Mutating a minibinder against a DUF98 domain-containing protein

The target, a DUF98 domain-containing protein from the Terrabacteria group: MNVSHFFPETFVSLVKDMLTKTDGSTTKAIETLIGGKAEIEVFQQNNIDYDKLSPEEARLFQRDDDILFRTSSLKTGDDYLSYNYVYVKTNLLPPAIKQDLQEERLPIGKIIAELESRREIFSTGDCLGKHFTQLVPVSADRTYAFKKYQIISGRQCMFYVCELFDLEKICKLTAG

The starting binder, 66 residues long: MKFPKGKEKSFEAFMNYMASRFKKGLDPEDLDIDLSLIELVAEEMADHFGVDEEEVLEELKEQVGV

The site is mostly helical. The target offers hydrophobic Phe11, Leu14, Met18 and Leu33, charged Asp17, Lys21 and Lys28, and backbone groups at Gly35 and Thr174. The binder meets these with its first two helices. Every structure and binding effect described here is inferred by computation, not observed. Each trial mutates the running best, initially the starting binder.

1. Q: What does H48K do in the binder's second helix? A: Predicted binding is greatly improved, and the variant becomes the running best. His48 rests only against target Thr10. Lys48 also reaches target Ser13 and Leu14, hydrogen-bonds to Ser13 and forms a salt bridge with Asp17. Its long carbon chain and positive tip seem well matched to this partly hydrophobic, partly acidic patch.

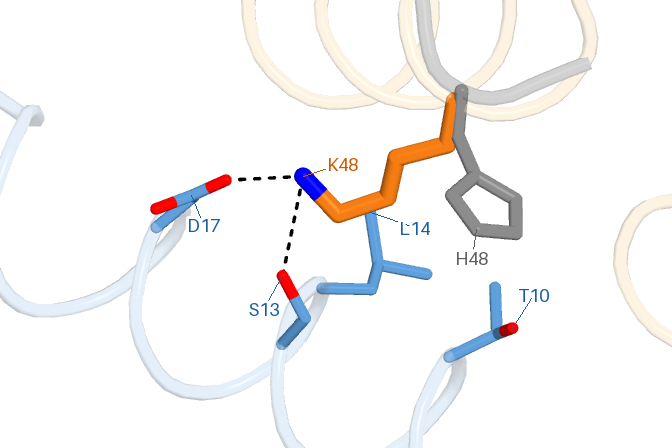
H48K, with the old side chain in gray, the new one in orange, and target Thr10, Ser13, Leu14 and Asp17 in blue. Each close-up shows one of several predicted models, with close polar atoms joined by dashes; the text counts only contacts that most of the models share.

2. Q: How does L37F fare in the same helix? A: It is predicted to be very harmful. Both side chains touch target Met18, Thr22, Lys28 and Ala29, but binder Met18 loses its packing against target Leu14, Met18 and Leu33. The larger ring may disturb the neighboring fit.

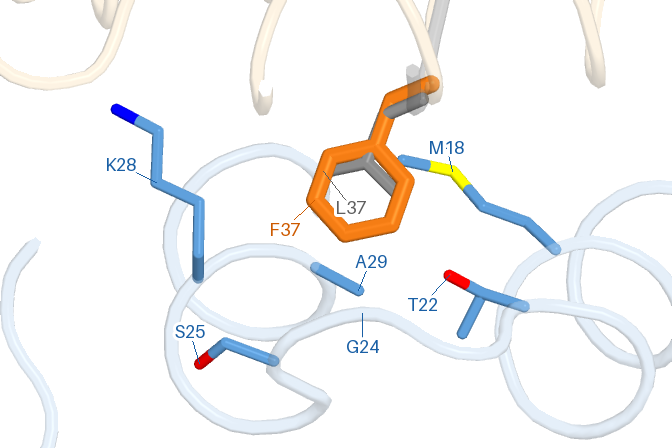
L37F among target Met18, Thr22, Lys28 and Ala29.

3. Q: What follows from D34W, also in the second helix? A: Predicted binding is sharply reduced. Binder Asp34 forms a salt bridge with target Lys28, which neutral tryptophan cannot do. That loss is a plausible cause, although the variant cannot be placed reliably on the target.

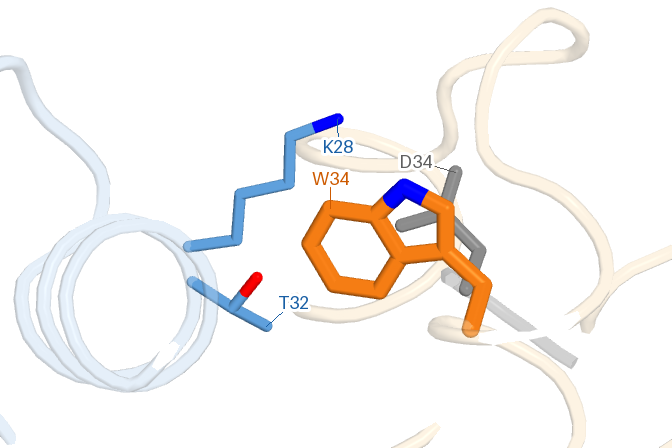
D34W near target Lys28 and Thr32.

4. Q: What happens when K48E reverses a charge? A: The mutation is predicted to be strongly harmful. Glu48 touches and hydrogen-bonds to target Thr10, but gives up lysine's contacts with Ser13, Leu14 and Asp17. Together with trial 1, this suggests that target Asp17 favors a positive partner here.

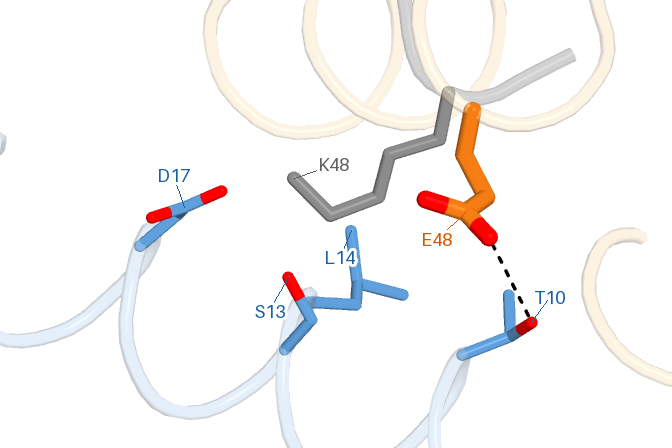
K48E beside target Thr10, Ser13, Leu14 and Asp17.

5. Q: What is the effect of S10F in the first helix? A: Predicted binding is much reduced. The binder's small Ser10 lies against target Phe7. A ring might crowd that spot, but the modelled complex is too uncertain to show its contacts.

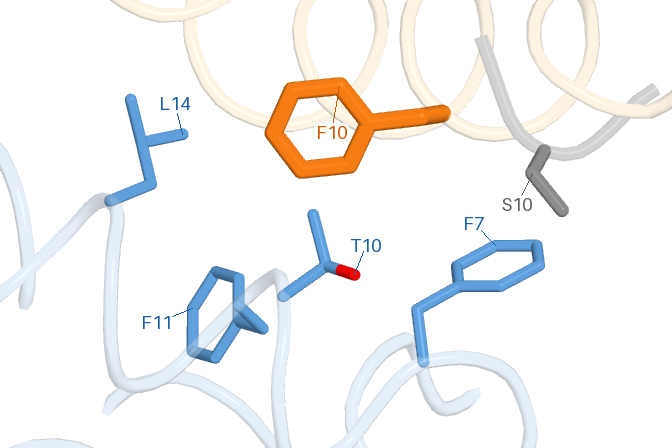
S10F overlaid on the earlier pose, with target Phe7, Thr10, Phe11 and Leu14.

6. Q: How about L26W, in the loop between these helices? A: It is predicted to be very harmful. Leucine and tryptophan both merely graze target Lys28, and binder Arg21 even gains a hydrogen bond to the backbone of target Ile34. The contacts do not explain the result.

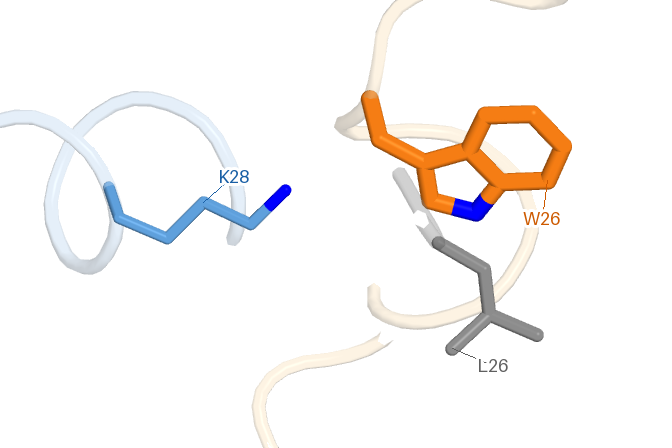
L26W near target Lys28, with the old binder overlaid on the new pose.

7. Q: What does G25Y do at the end of the first helix? A: Predicted binding is greatly reduced. The backbone of binder Gly25 hydrogen-bonds to target Lys28, while the variant has no dependable placement. Glycine may allow a backbone shape here that tyrosine adopts poorly.

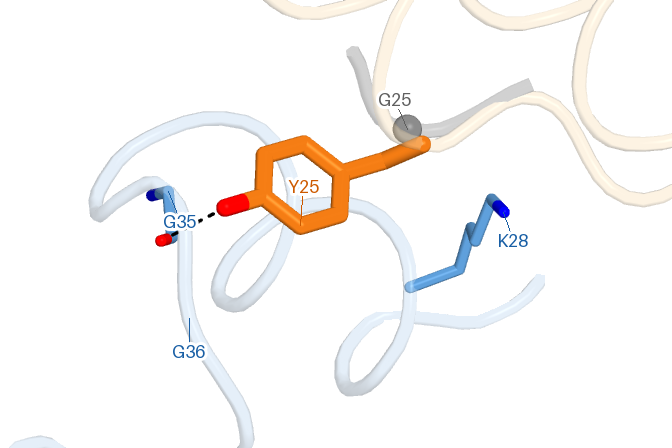
G25Y with target Lys28, Gly35 and Gly36.

8. Q: How do R21F and K24T fare together in the first helix? A: The pair is predicted to be highly harmful. Binder Arg21 hydrogen-bonds to the target backbone at Leu33 and Thr174, and binder Lys24 does so at Gly35. Phenylalanine's side chain cannot donate such bonds, and threonine may be too short. The new contacts are uncertain, and neither mutation can be blamed alone.

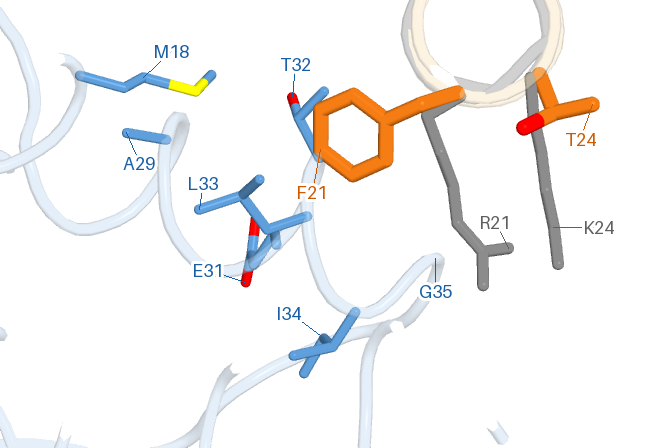
R21F and K24T overlaid on the earlier pose, with target Thr32, Leu33, Ile34 and Gly35.

9. Q: What comes of combining E12R and F14I in the first helix? A: Predicted binding is greatly improved, and both mutations join the running best. Binder position 12 has no lasting target contact before or after. Binder Phe14 touches target Val3, Phe7, Thr10 and Phe11, whereas Ile14 touches Phe6 and Phe11. The smaller, branched residue may suit this aromatic patch, but E12R could also contribute through charge or helix stability.

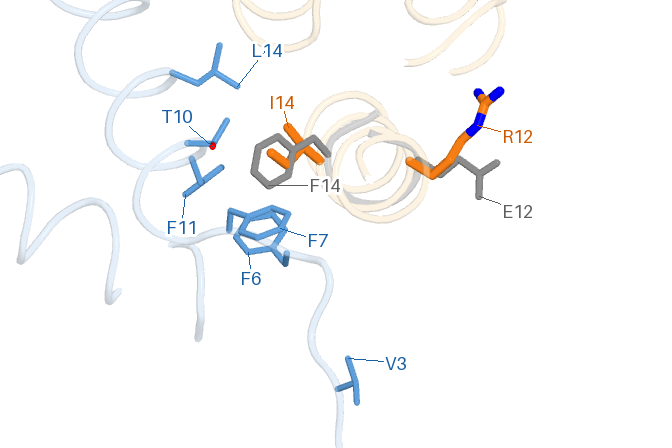
F14I and E12R, with target Val3, Phe6, Phe7, Thr10 and Phe11.

10. Q: What does the loop mutation D27Y do? A: It is predicted to be very harmful. Asp27 only brushes target Lys28, and Tyr27 makes no consistent contact. Binder Lys24 also loses its packing and hydrogen bond at target Gly35, so the aspartate may matter indirectly by shaping the loop.

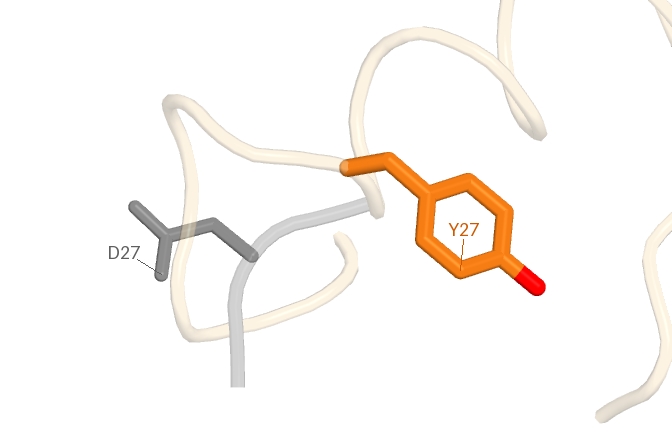
D27Y, with the old binder overlaid on the new pose and no target residue close enough to draw.

11. Q: What happens with a tyrosine in each helix, I14Y and K48Y? A: Predicted binding is sharply reduced. Binder position 14 keeps target Phe11 and trades Phe6 for Leu14. Tyr48 still meets target Thr10 and Leu14 but lacks the bonds to Ser13 and Asp17, and binder Glu44 parts from target Lys21. The lost salt bridges probably matter, though the two mutations' effects cannot be separated.

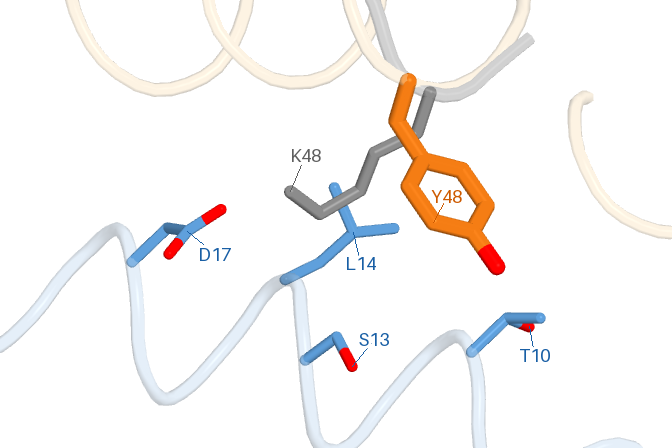
K48Y beside target Thr10, Ser13, Leu14 and Asp17.

12. Q: How do L40G and V41I affect the second helix's binding? A: Together they are predicted to be strongly harmful. Binder Leu40 covers target Met18, Lys21 and Thr22, and glycine keeps none of these contacts. Binder position 41 moves from target Leu14 and Met18 to Thr10 and Leu14 as the binder repositions, and its Lys24 leaves target Gly35. Removing leucine may leave a gap, but neither mutation is tested alone.

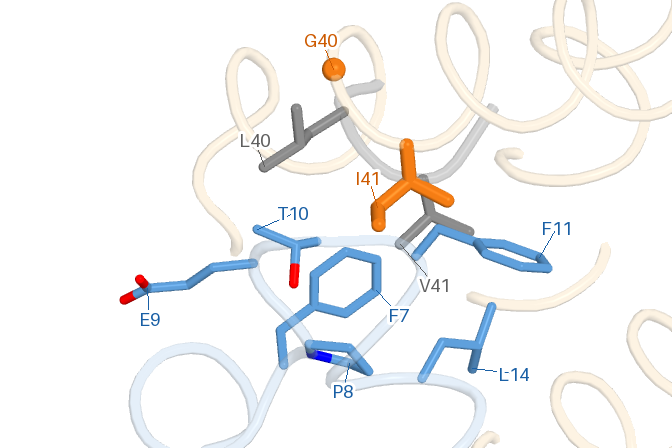
V41I and L40G with target Phe7, Thr10, Phe11 and Leu14, the old binder overlaid on the new pose.

13. Q: And L40Y on its own? A: Predicted binding is greatly reduced. Tyr40 keeps target Met18 and Thr22 but touches Asp17 instead of Lys21, and binder Glu44 loses its packing and salt bridge with that lysine. Leucine seems large enough to fill this space without upsetting the adjacent charge pair.

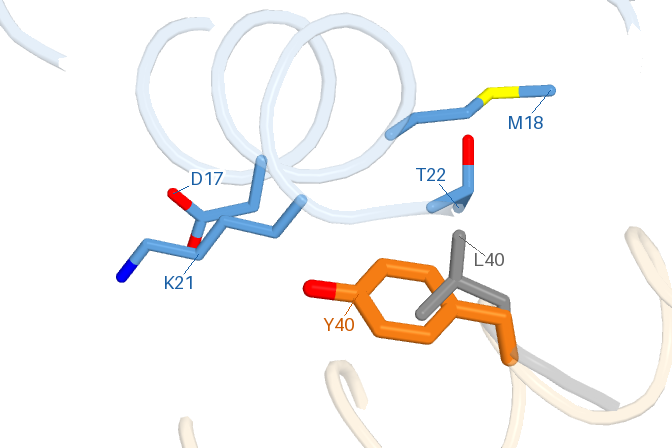
L40Y among target Asp17, Met18, Lys21 and Thr22.

14. Q: What results from P4F in a loop plus E44Y in the second helix? A: The combination is predicted to be very harmful. Binder Pro4 has no regular target partner, while Glu44 pairs with target Lys21 despite lying near the like-charged Asp17. No trustworthy arrangement emerges for the variant. Losing the salt bridge, the proline's rigidity or both could be responsible.

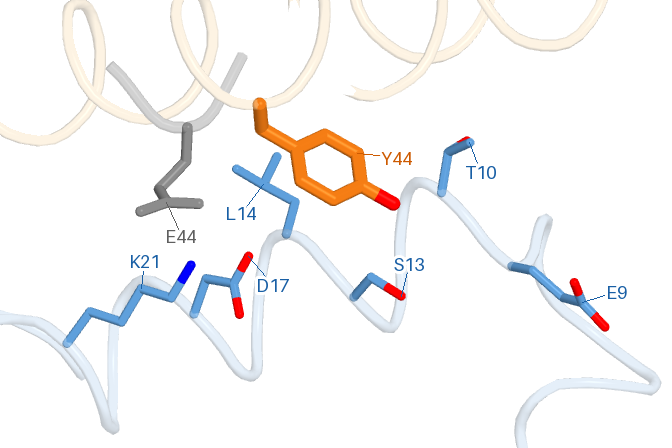
E44Y near target Ser13, Leu14, Asp17 and Lys21.

15. Q: What does K9N do in the first helix? A: It is predicted to be harmless, with binding essentially unchanged, and is not carried forward. Neither residue stays in contact with the target. Binder Lys24 loses its packing against target Gly35, apparently at little cost.

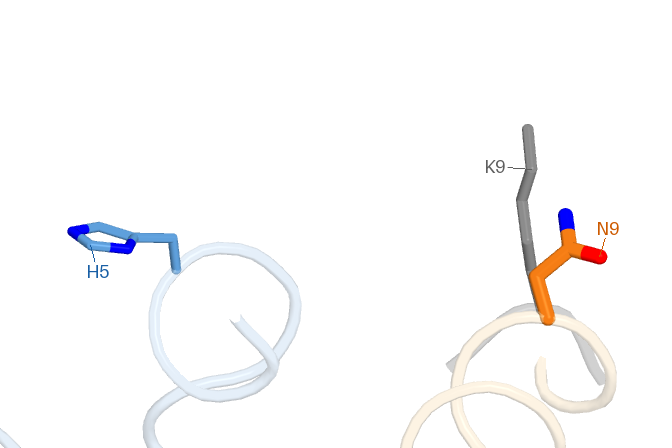
K9N with target His5.

16. Q: How does Y17I fare in the same helix? A: It is predicted to be helpful and enters the running best. Tyr17 touches target Phe11 and Thr174 and hydrogen-bonds to the backbone of Leu33 and Thr174. Ile17 keeps only the Thr174 packing, and binder Met18 and Ile33 lose touch with target Met18 and Ser25, respectively. However, binder Arg21 gains packing against target Leu33 and Thr174 and a hydrogen bond to the Leu173 backbone. A smaller neighbor may let the arginine settle closer.

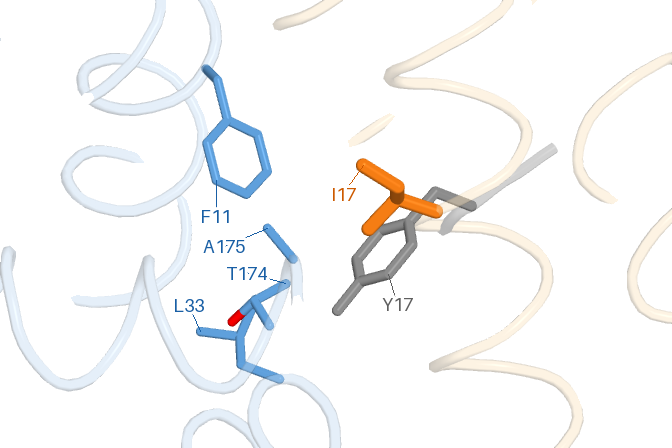
Y17I beside target Phe11, Leu33, Thr174 and Ala175.

17. Q: What is the effect of I14P with D34L? A: Predicted binding is much reduced. Binder Ile14, which now rests on target Thr10 and Phe11, becomes a proline that only skims Phe11 and Leu14. Binder Leu34 touches target Thr32 in place of the salt bridge to Lys28. The binder shifts, and its Lys24 loses target Gly35. Proline may distort the first helix, and the lost charge pair echoes trial 3, so either mutation could contribute.

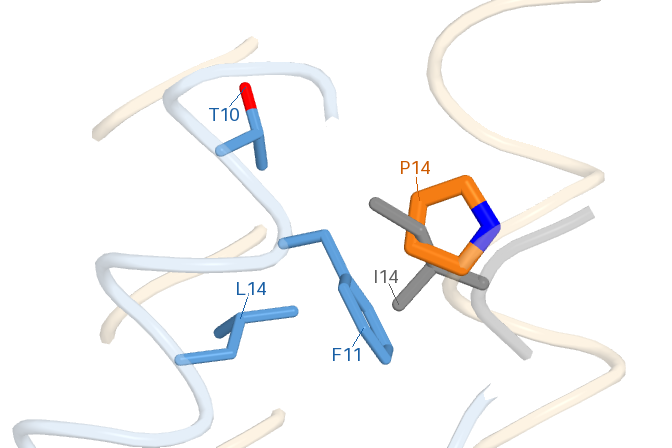
I14P near target Thr10, Phe11 and Leu14.

The best design overall carries E12R, F14I, Y17I and H48K, and its predicted binding is greatly improved over the start: MKFPKGKEKSFRAIMNIMASRFKKGLDPEDLDIDLSLIELVAEEMADKFGVDEEEVLEELKEQVGV

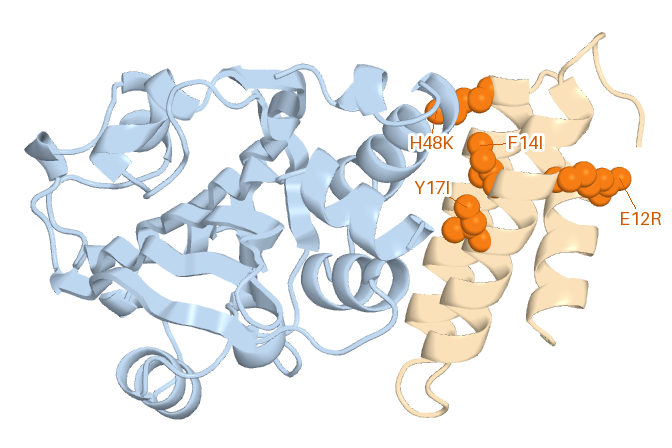
The final complex, with the target in pale blue, the binder in pale orange and the side chains that differ from the start as orange spheres.

Against this target, the predictions favor a hydrophobic center built largely from medium-sized side chains. Binder Ile14, Met18, Phe22, Leu37, Leu40 and Val41 cover target Phe11, Leu14, Met18 and Leu33. Around them, the favored charges are complementary: binder Lys48 with target Asp17, binder Asp34 with target Lys28 and, less certainly, binder Glu44 with target Lys21. Long hydrogen-bond donors at binder positions 21 and 24 reach the target backbone around Leu33, Gly35 and Thr174, and isoleucine is preferred to tyrosine nearby at binder position 17.

The predictions also favor keeping aromatic rings out of binder positions 10, 34, 37 and 40 and the turn at 25 to 27, and avoiding a negative charge at 48. Proline or tyrosine at 14 and glycine at 40 look unfavorable too, though that evidence comes only from paired mutations.